The target is an M43 family zinc metalloprotease from Flavobacteriaceae.

Target sequence: TRDAMKKTKQGGLNPTSPDTKLNLWACTIGGGILGYAQFPGGSSSTDGVVIDSKYFGLSGQGAYPYNLGRTATHEVGHWMNLRHIWGDATCGSDLVSDTPVHNTANYGVPAYPHYSTCSGAPVEMTMNYMDYTDDRGMYMFSTGQKSRMDAVFAVGGVRASFRL

Starting minibinder: MKVFKTTFTYSEIKRFYDRLVLDPELALEPPEGMSPERRKEFLRRKAEIAAVVEEFQKLAEERQ

All structures and binding changes described here are computational predictions, not laboratory measurements.

The variant F8W+F56P+Q57D+K58P is predicted to bind far worse than the starting design. Binder Trp8 preserves the backbone pairing with target Leu22, but Asp57 gives up the glutamine's hydrogen bond to target Gly57 and most of its packing. Both prolines fall in the binder's third helix and, lacking a backbone NH, may distort it, although no single mutation can be blamed.

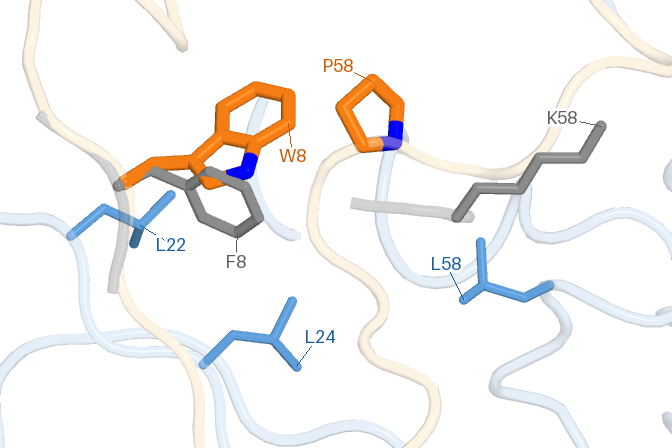
F8W and K58P near target Leu22, Leu24 and Leu58, with old side chains in gray, new ones in orange and target residues in blue. In every panel, a dashed line is a polar contact in that particular model; the text counts only contacts that most of the models share.

E29D leaves predicted binding essentially unchanged. This binder loop residue only grazes target Tyr112 as either glutamate or aspartate, so shortening it alters little at the interface.

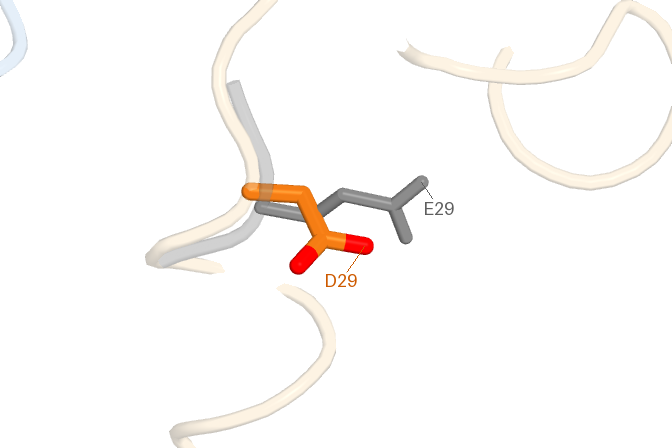
E29D, with no target residue close enough to be drawn.

Y17R+L20G+L28E+F42W is predicted to bind worse. In the binder's first helix, Tyr17 lies against target Thr73, Val76, Met80 and Phe141; arginine retains only Met80 of these and forms a salt bridge with target Asp150, while binder Lys14 loses its own. Positions 20, 28 and 42 disengage, including the backbone bond from binder Leu20 to target Phe141, and the binder settles differently. The combined loss of nonpolar contact is a plausible cause.

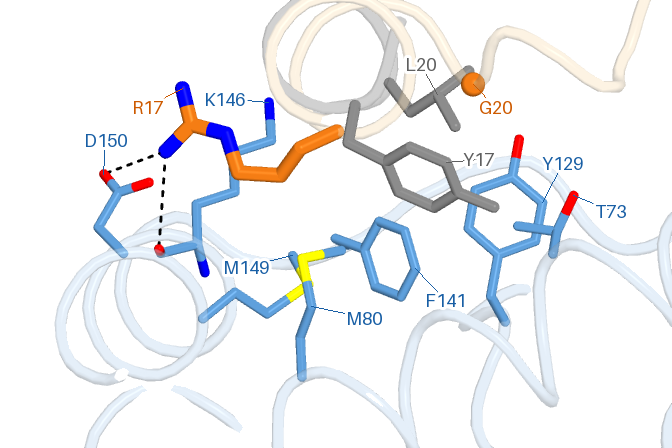
Y17R and L20G with target Thr73, Met80, Tyr129, Phe141 and Asp150.

With A60E, predicted binding stays about the same. Near the end of the binder's third helix, glutamate rests against target Phe56 as alanine does, and its charge finds no partner.

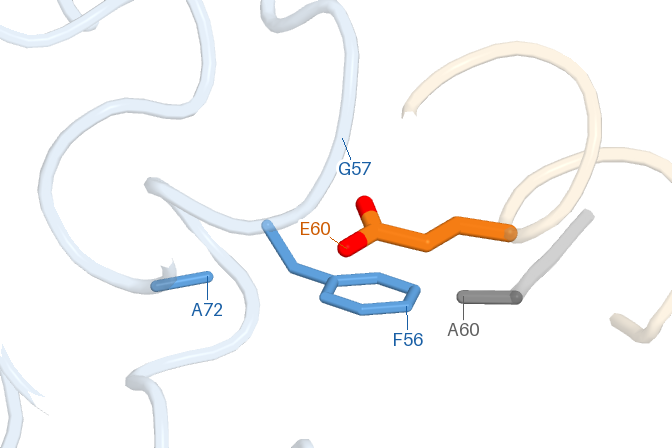
A60E beside target Phe56, Gly57 and Ala72.

A27V also makes no appreciable difference to predicted binding. The larger side chain in the binder's second helix reaches target Met127 as well as Met140, and its backbone hydrogen-bonds to target Tyr112. Binder Tyr10, however, loses its hydrogen bond to target Arg163, which may offset these gains.

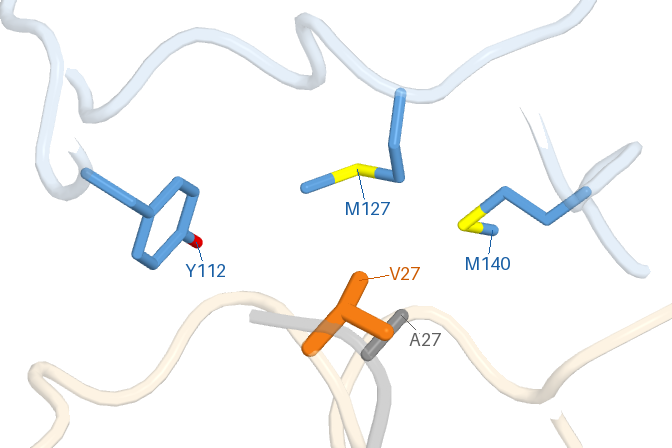
A27V with target Tyr112, Met127 and Met140.

F8Y is predicted to bind about as well as the starting design. The binder strand still pairs with target Leu22, and the ring additionally touches target Leu24. The added hydroxyl appears tolerated but makes no hydrogen bond to the target.

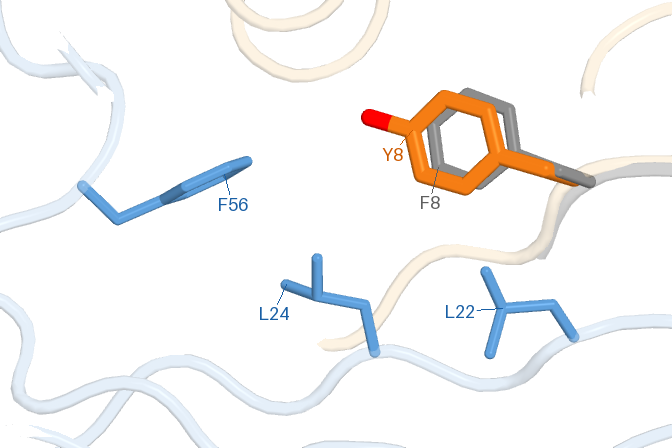
F8Y with target Leu22, Leu24 and Phe56.

For T6A+F8R, the prediction is worse binding. Both binder strand positions keep their backbone hydrogen bonds, but Ala6 no longer leans on target Leu24, and Arg8 extends to target Tyr64 and Pro65. Replacing a ring with a charge beside target Leu22 may be costly, suggesting that side chains matter even where strand pairing survives.

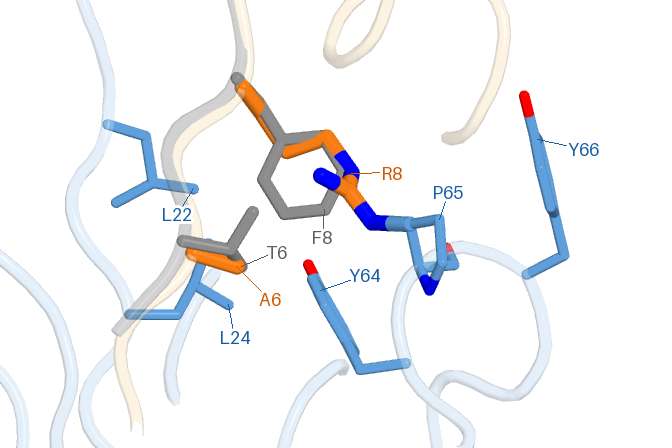
F8R and T6A with target Leu22, Leu24, Tyr64 and Pro65.

F4Y+P24A is predicted to bind better and becomes the best design so far. Binder Tyr4 pairs with the backbone of target Ala26 just as phenylalanine does. In the second helix, Ala24 exchanges the proline's contact with target Met125 for one with Asp98, while binder Val21 and Leu28 gain target Thr143 and Pro100, respectively. This segment may sit more snugly, but the mutations' contributions cannot be separated.

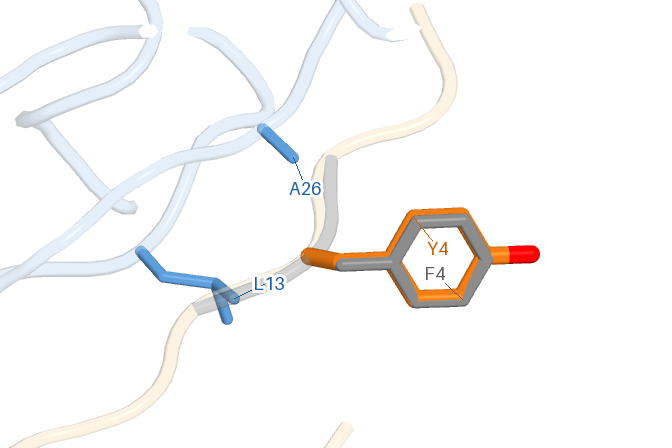
F4Y near target Leu13 and Ala26.

Adding T9V+E54K has a negligible effect on predicted binding. Binder Val9 makes firmer contact with target Lys21 than threonine does, whereas Lys54 in the third helix drops the glutamate's contact with target Leu58. Either both changes are minor or they cancel.

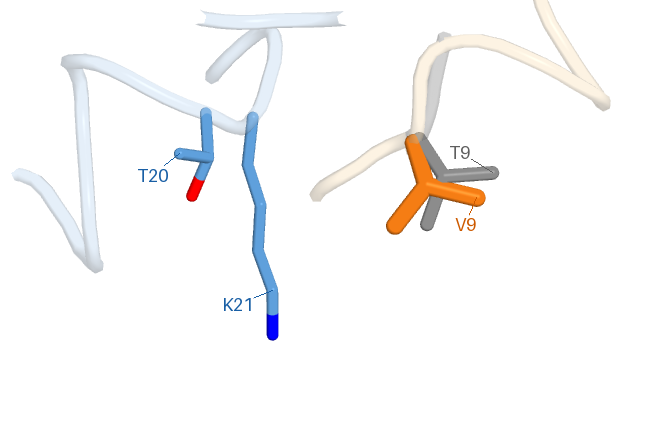
T9V beside target Thr20 and Lys21.

Q57N is predicted to bind better than the best design so far and is carried forward. The shorter amide in the binder's third helix keeps the hydrogen bond to the backbone of target Gly69, and touches target Gly57 without the former hydrogen bond to it. Asparagine may fit this glycine-rich loop more closely, though the contacts alone do not explain the gain.

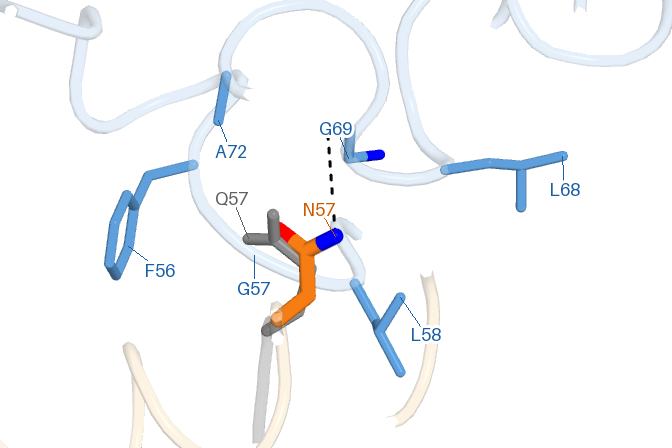
Q57N among target Phe56, Gly57, Leu58 and Gly69.

Y17E+E54R is predicted to bind far worse. Binder Glu17 abandons the largely nonpolar patch of target Thr73, Val76, Met80 and Phe141, touching Met149 instead and bringing a negative charge close to target Asp150. Because binder Arg54 still contacts target Leu58, and lysine there appears tolerated, position 17 is the likelier cause.

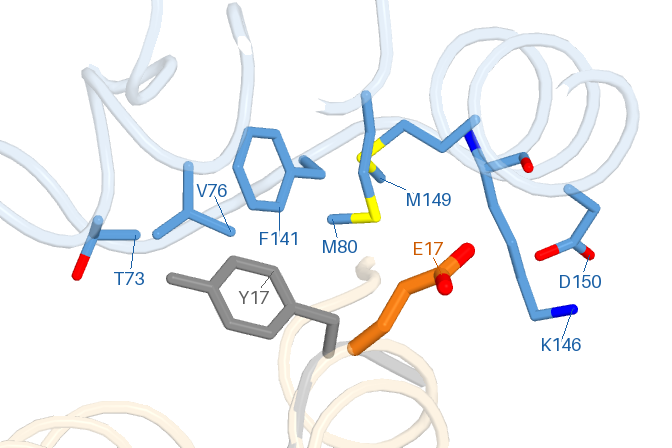
Y17E with target Thr73, Val76, Met80, Phe141, Met149 and Asp150.

Predicted binding is also worse with Y17R+A24G. Binder Arg17 again forms a salt bridge with target Asp150 as binder Lys14 loses one; it also leaves target Thr73 and Val76 and approaches the like-charged Lys146. Binder Gly24 loses target Asp98 and may loosen its helix. The relocated salt bridge seems not to compensate for the missing packing.

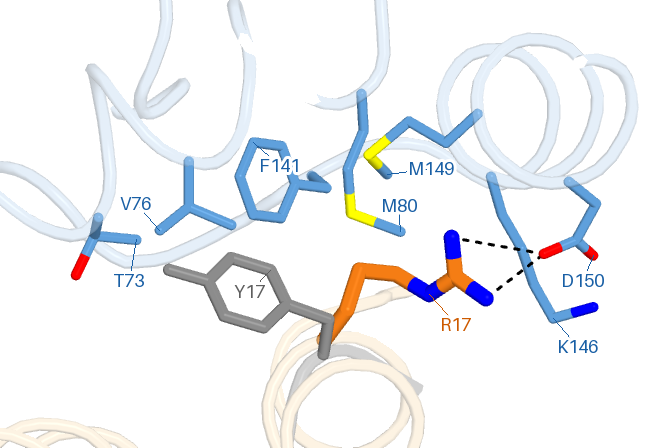
Y17R with target Thr73, Val76, Met80, Phe141, Lys146 and Asp150.

K5I+L28A+E54P+E61M is predicted to bind far worse. On the binder strand, isoleucine cannot supply the hydrogen bonds that Lys5 makes to target Thr16 and Asn23. Binder Ala28 loses the leucine's contacts with target Pro100, Val123 and Met125, along with the backbone bond to Tyr112. Pro54 may disturb the binder's third helix, where Met61 no longer hydrogen-bonds to target Leu58. Any of these could contribute.

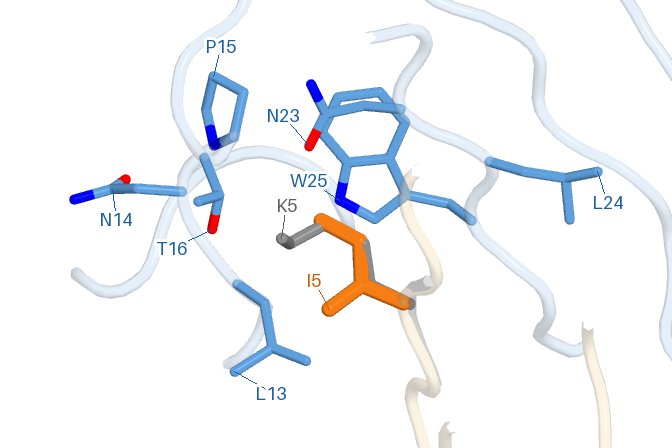
K5I with target Leu13, Pro15, Thr16, Asn23 and Trp25.

E29D+V53T is predicted to bind worse, even though binder Thr53 stays against target Arg70 and adds a hydrogen bond to target Tyr129. E29D alone is neutral in the starting design, which points tentatively to V53T. Binder Ala27 loses contact with target Met140, but the contacts offer no clear explanation.

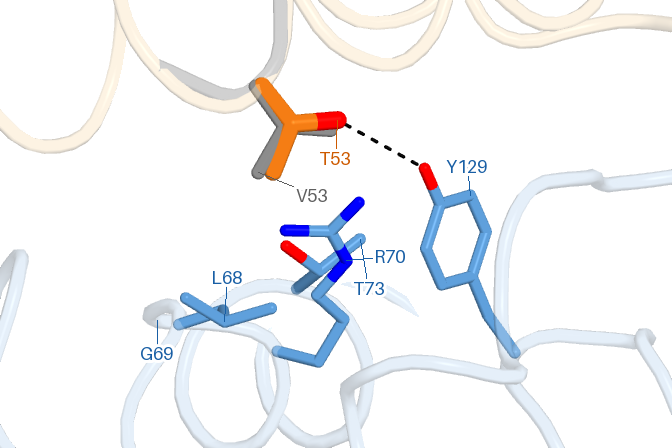
V53T near target Gly69, Arg70, Thr73 and Tyr129.

With Y17H+L28E+F56I+E61A, the binder is predicted to bind far worse. Its His17 touches the same target residues as tyrosine, though with a smaller, more polar ring. Binder Glu28 and Ala61 lose their hold on the target, Ile56 moves from target Leu24 to Met127 and Tyr139, and the binder is repositioned. The cause is uncertain, but replacing binder Leu28 again accompanies a decline.

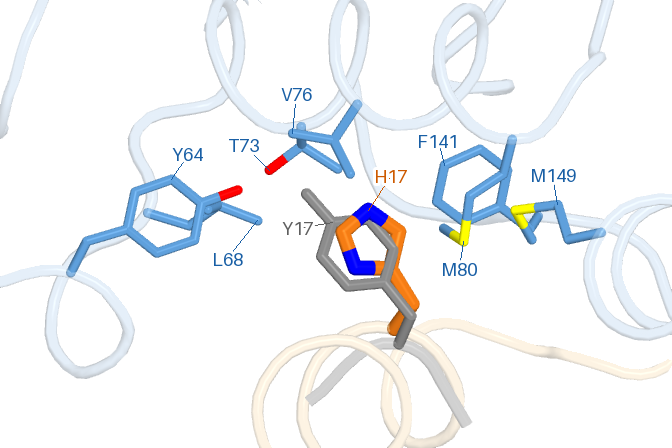
Y17H with target Thr73, Val76, Met80 and Phe141.

M1Q+Y17F+L22M+V53D is predicted to bind better, making it the best design so far. Where valine only touches target Arg70, binder Asp53 forms a salt bridge with it and hydrogen-bonds to target Thr73 and Tyr129. Binder Phe17 retains the tyrosine's contacts, Met22 adds target Tyr139 while keeping its backbone bond to Phe141, and Gln1 stays clear of the target. The new polar network is a plausible source of the gain, but Asp53 is not tested alone.

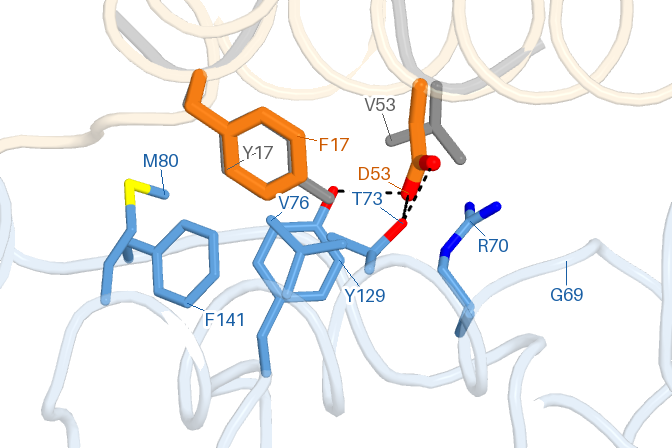
Y17F and V53D with target Arg70, Thr73, Val76, Met80, Tyr129 and Phe141.

D53E is predicted to bind about equally well and is not retained. The binder's glutamate reproduces the salt bridge to target Arg70 and the hydrogen bonds to Thr73 and Tyr129, suggesting that the carboxylate matters more than side-chain length.

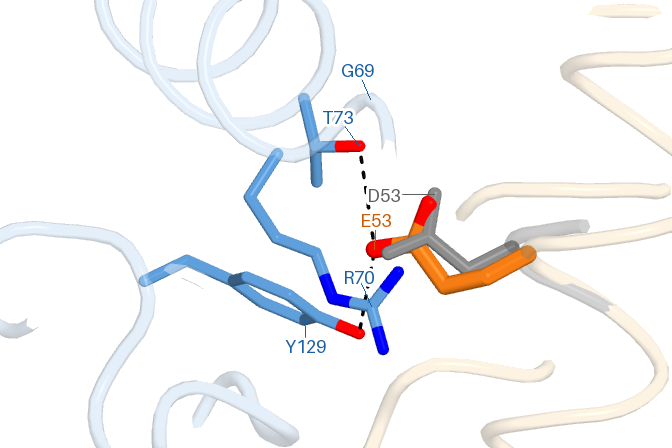
D53E with target Arg70, Thr73 and Tyr129.

K2L+F17W+K46N+K58P is predicted to bind far worse. Binder Trp17 keeps the phenylalanine's contacts and adds target Met149, while Asn46 remains against target Tyr139. The binder's N-terminus rearranges, with Leu2 taking over target Gly12 and Leu13 from Val3, and Pro58 largely withdraws from target Leu58. Crowding by tryptophan or helix distortion by proline could each be responsible.

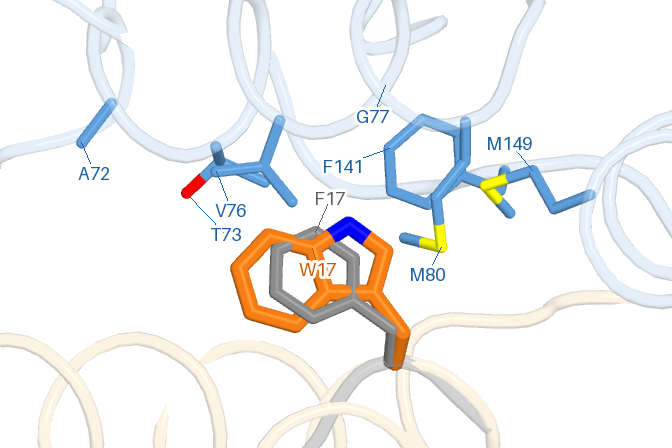
F17W with target Thr73, Val76, Met80, Phe141 and Met149.

The best design overall carries M1Q+F4Y+Y17F+L22M+P24A+V53D+Q57N. It is predicted to bind far better than the starting design, with a confidently modelled interface.

Final sequence: QKVYKTTFTYSEIKRFFDRLVMDAELALEPPEGMSPERRKEFLRRKAEIAAVDEEFNKLAEERQ

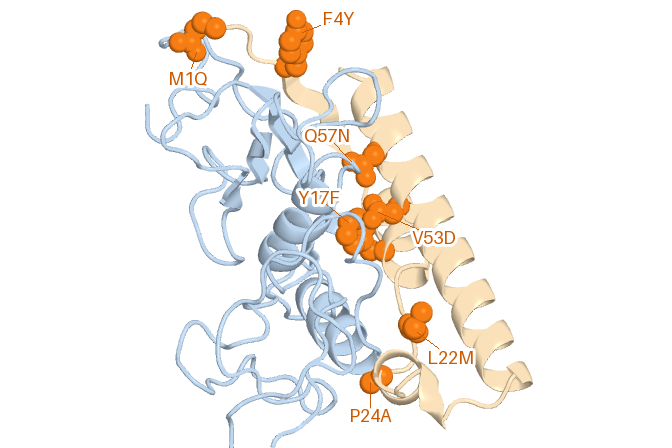
The final complex, with the target in pale blue, the binder in pale orange and side chains that differ from the start as orange spheres.

The predictions favor a binder whose residues 4, 6 and 8 pair as a strand with target Ala26, Leu24 and Leu22, with Lys5 supplying hydrogen bonds and phenylalanine or tyrosine at position 8. Binder position 17 suits phenylalanine or tyrosine against target Thr73, Val76, Met80 and Phe141. Binder Leu20 and Met22 hold the backbone of target Phe141, Leu28 covers target Pro100, Val123 and Met125, and Lys14 and Asp18 complement target Asp150 and Lys146. In the third helix, the predictions favor either acidic residue at position 53, facing target Arg70, and asparagine at 57, against target Gly69.

They disfavor variants with charged residues, histidine or tryptophan at binder position 17, alanine or glutamate at 28, or proline within the third helix, although each of these appears only alongside other mutations. Additional contacts at the margins, as with binder Val27, bring no predicted benefit on their own.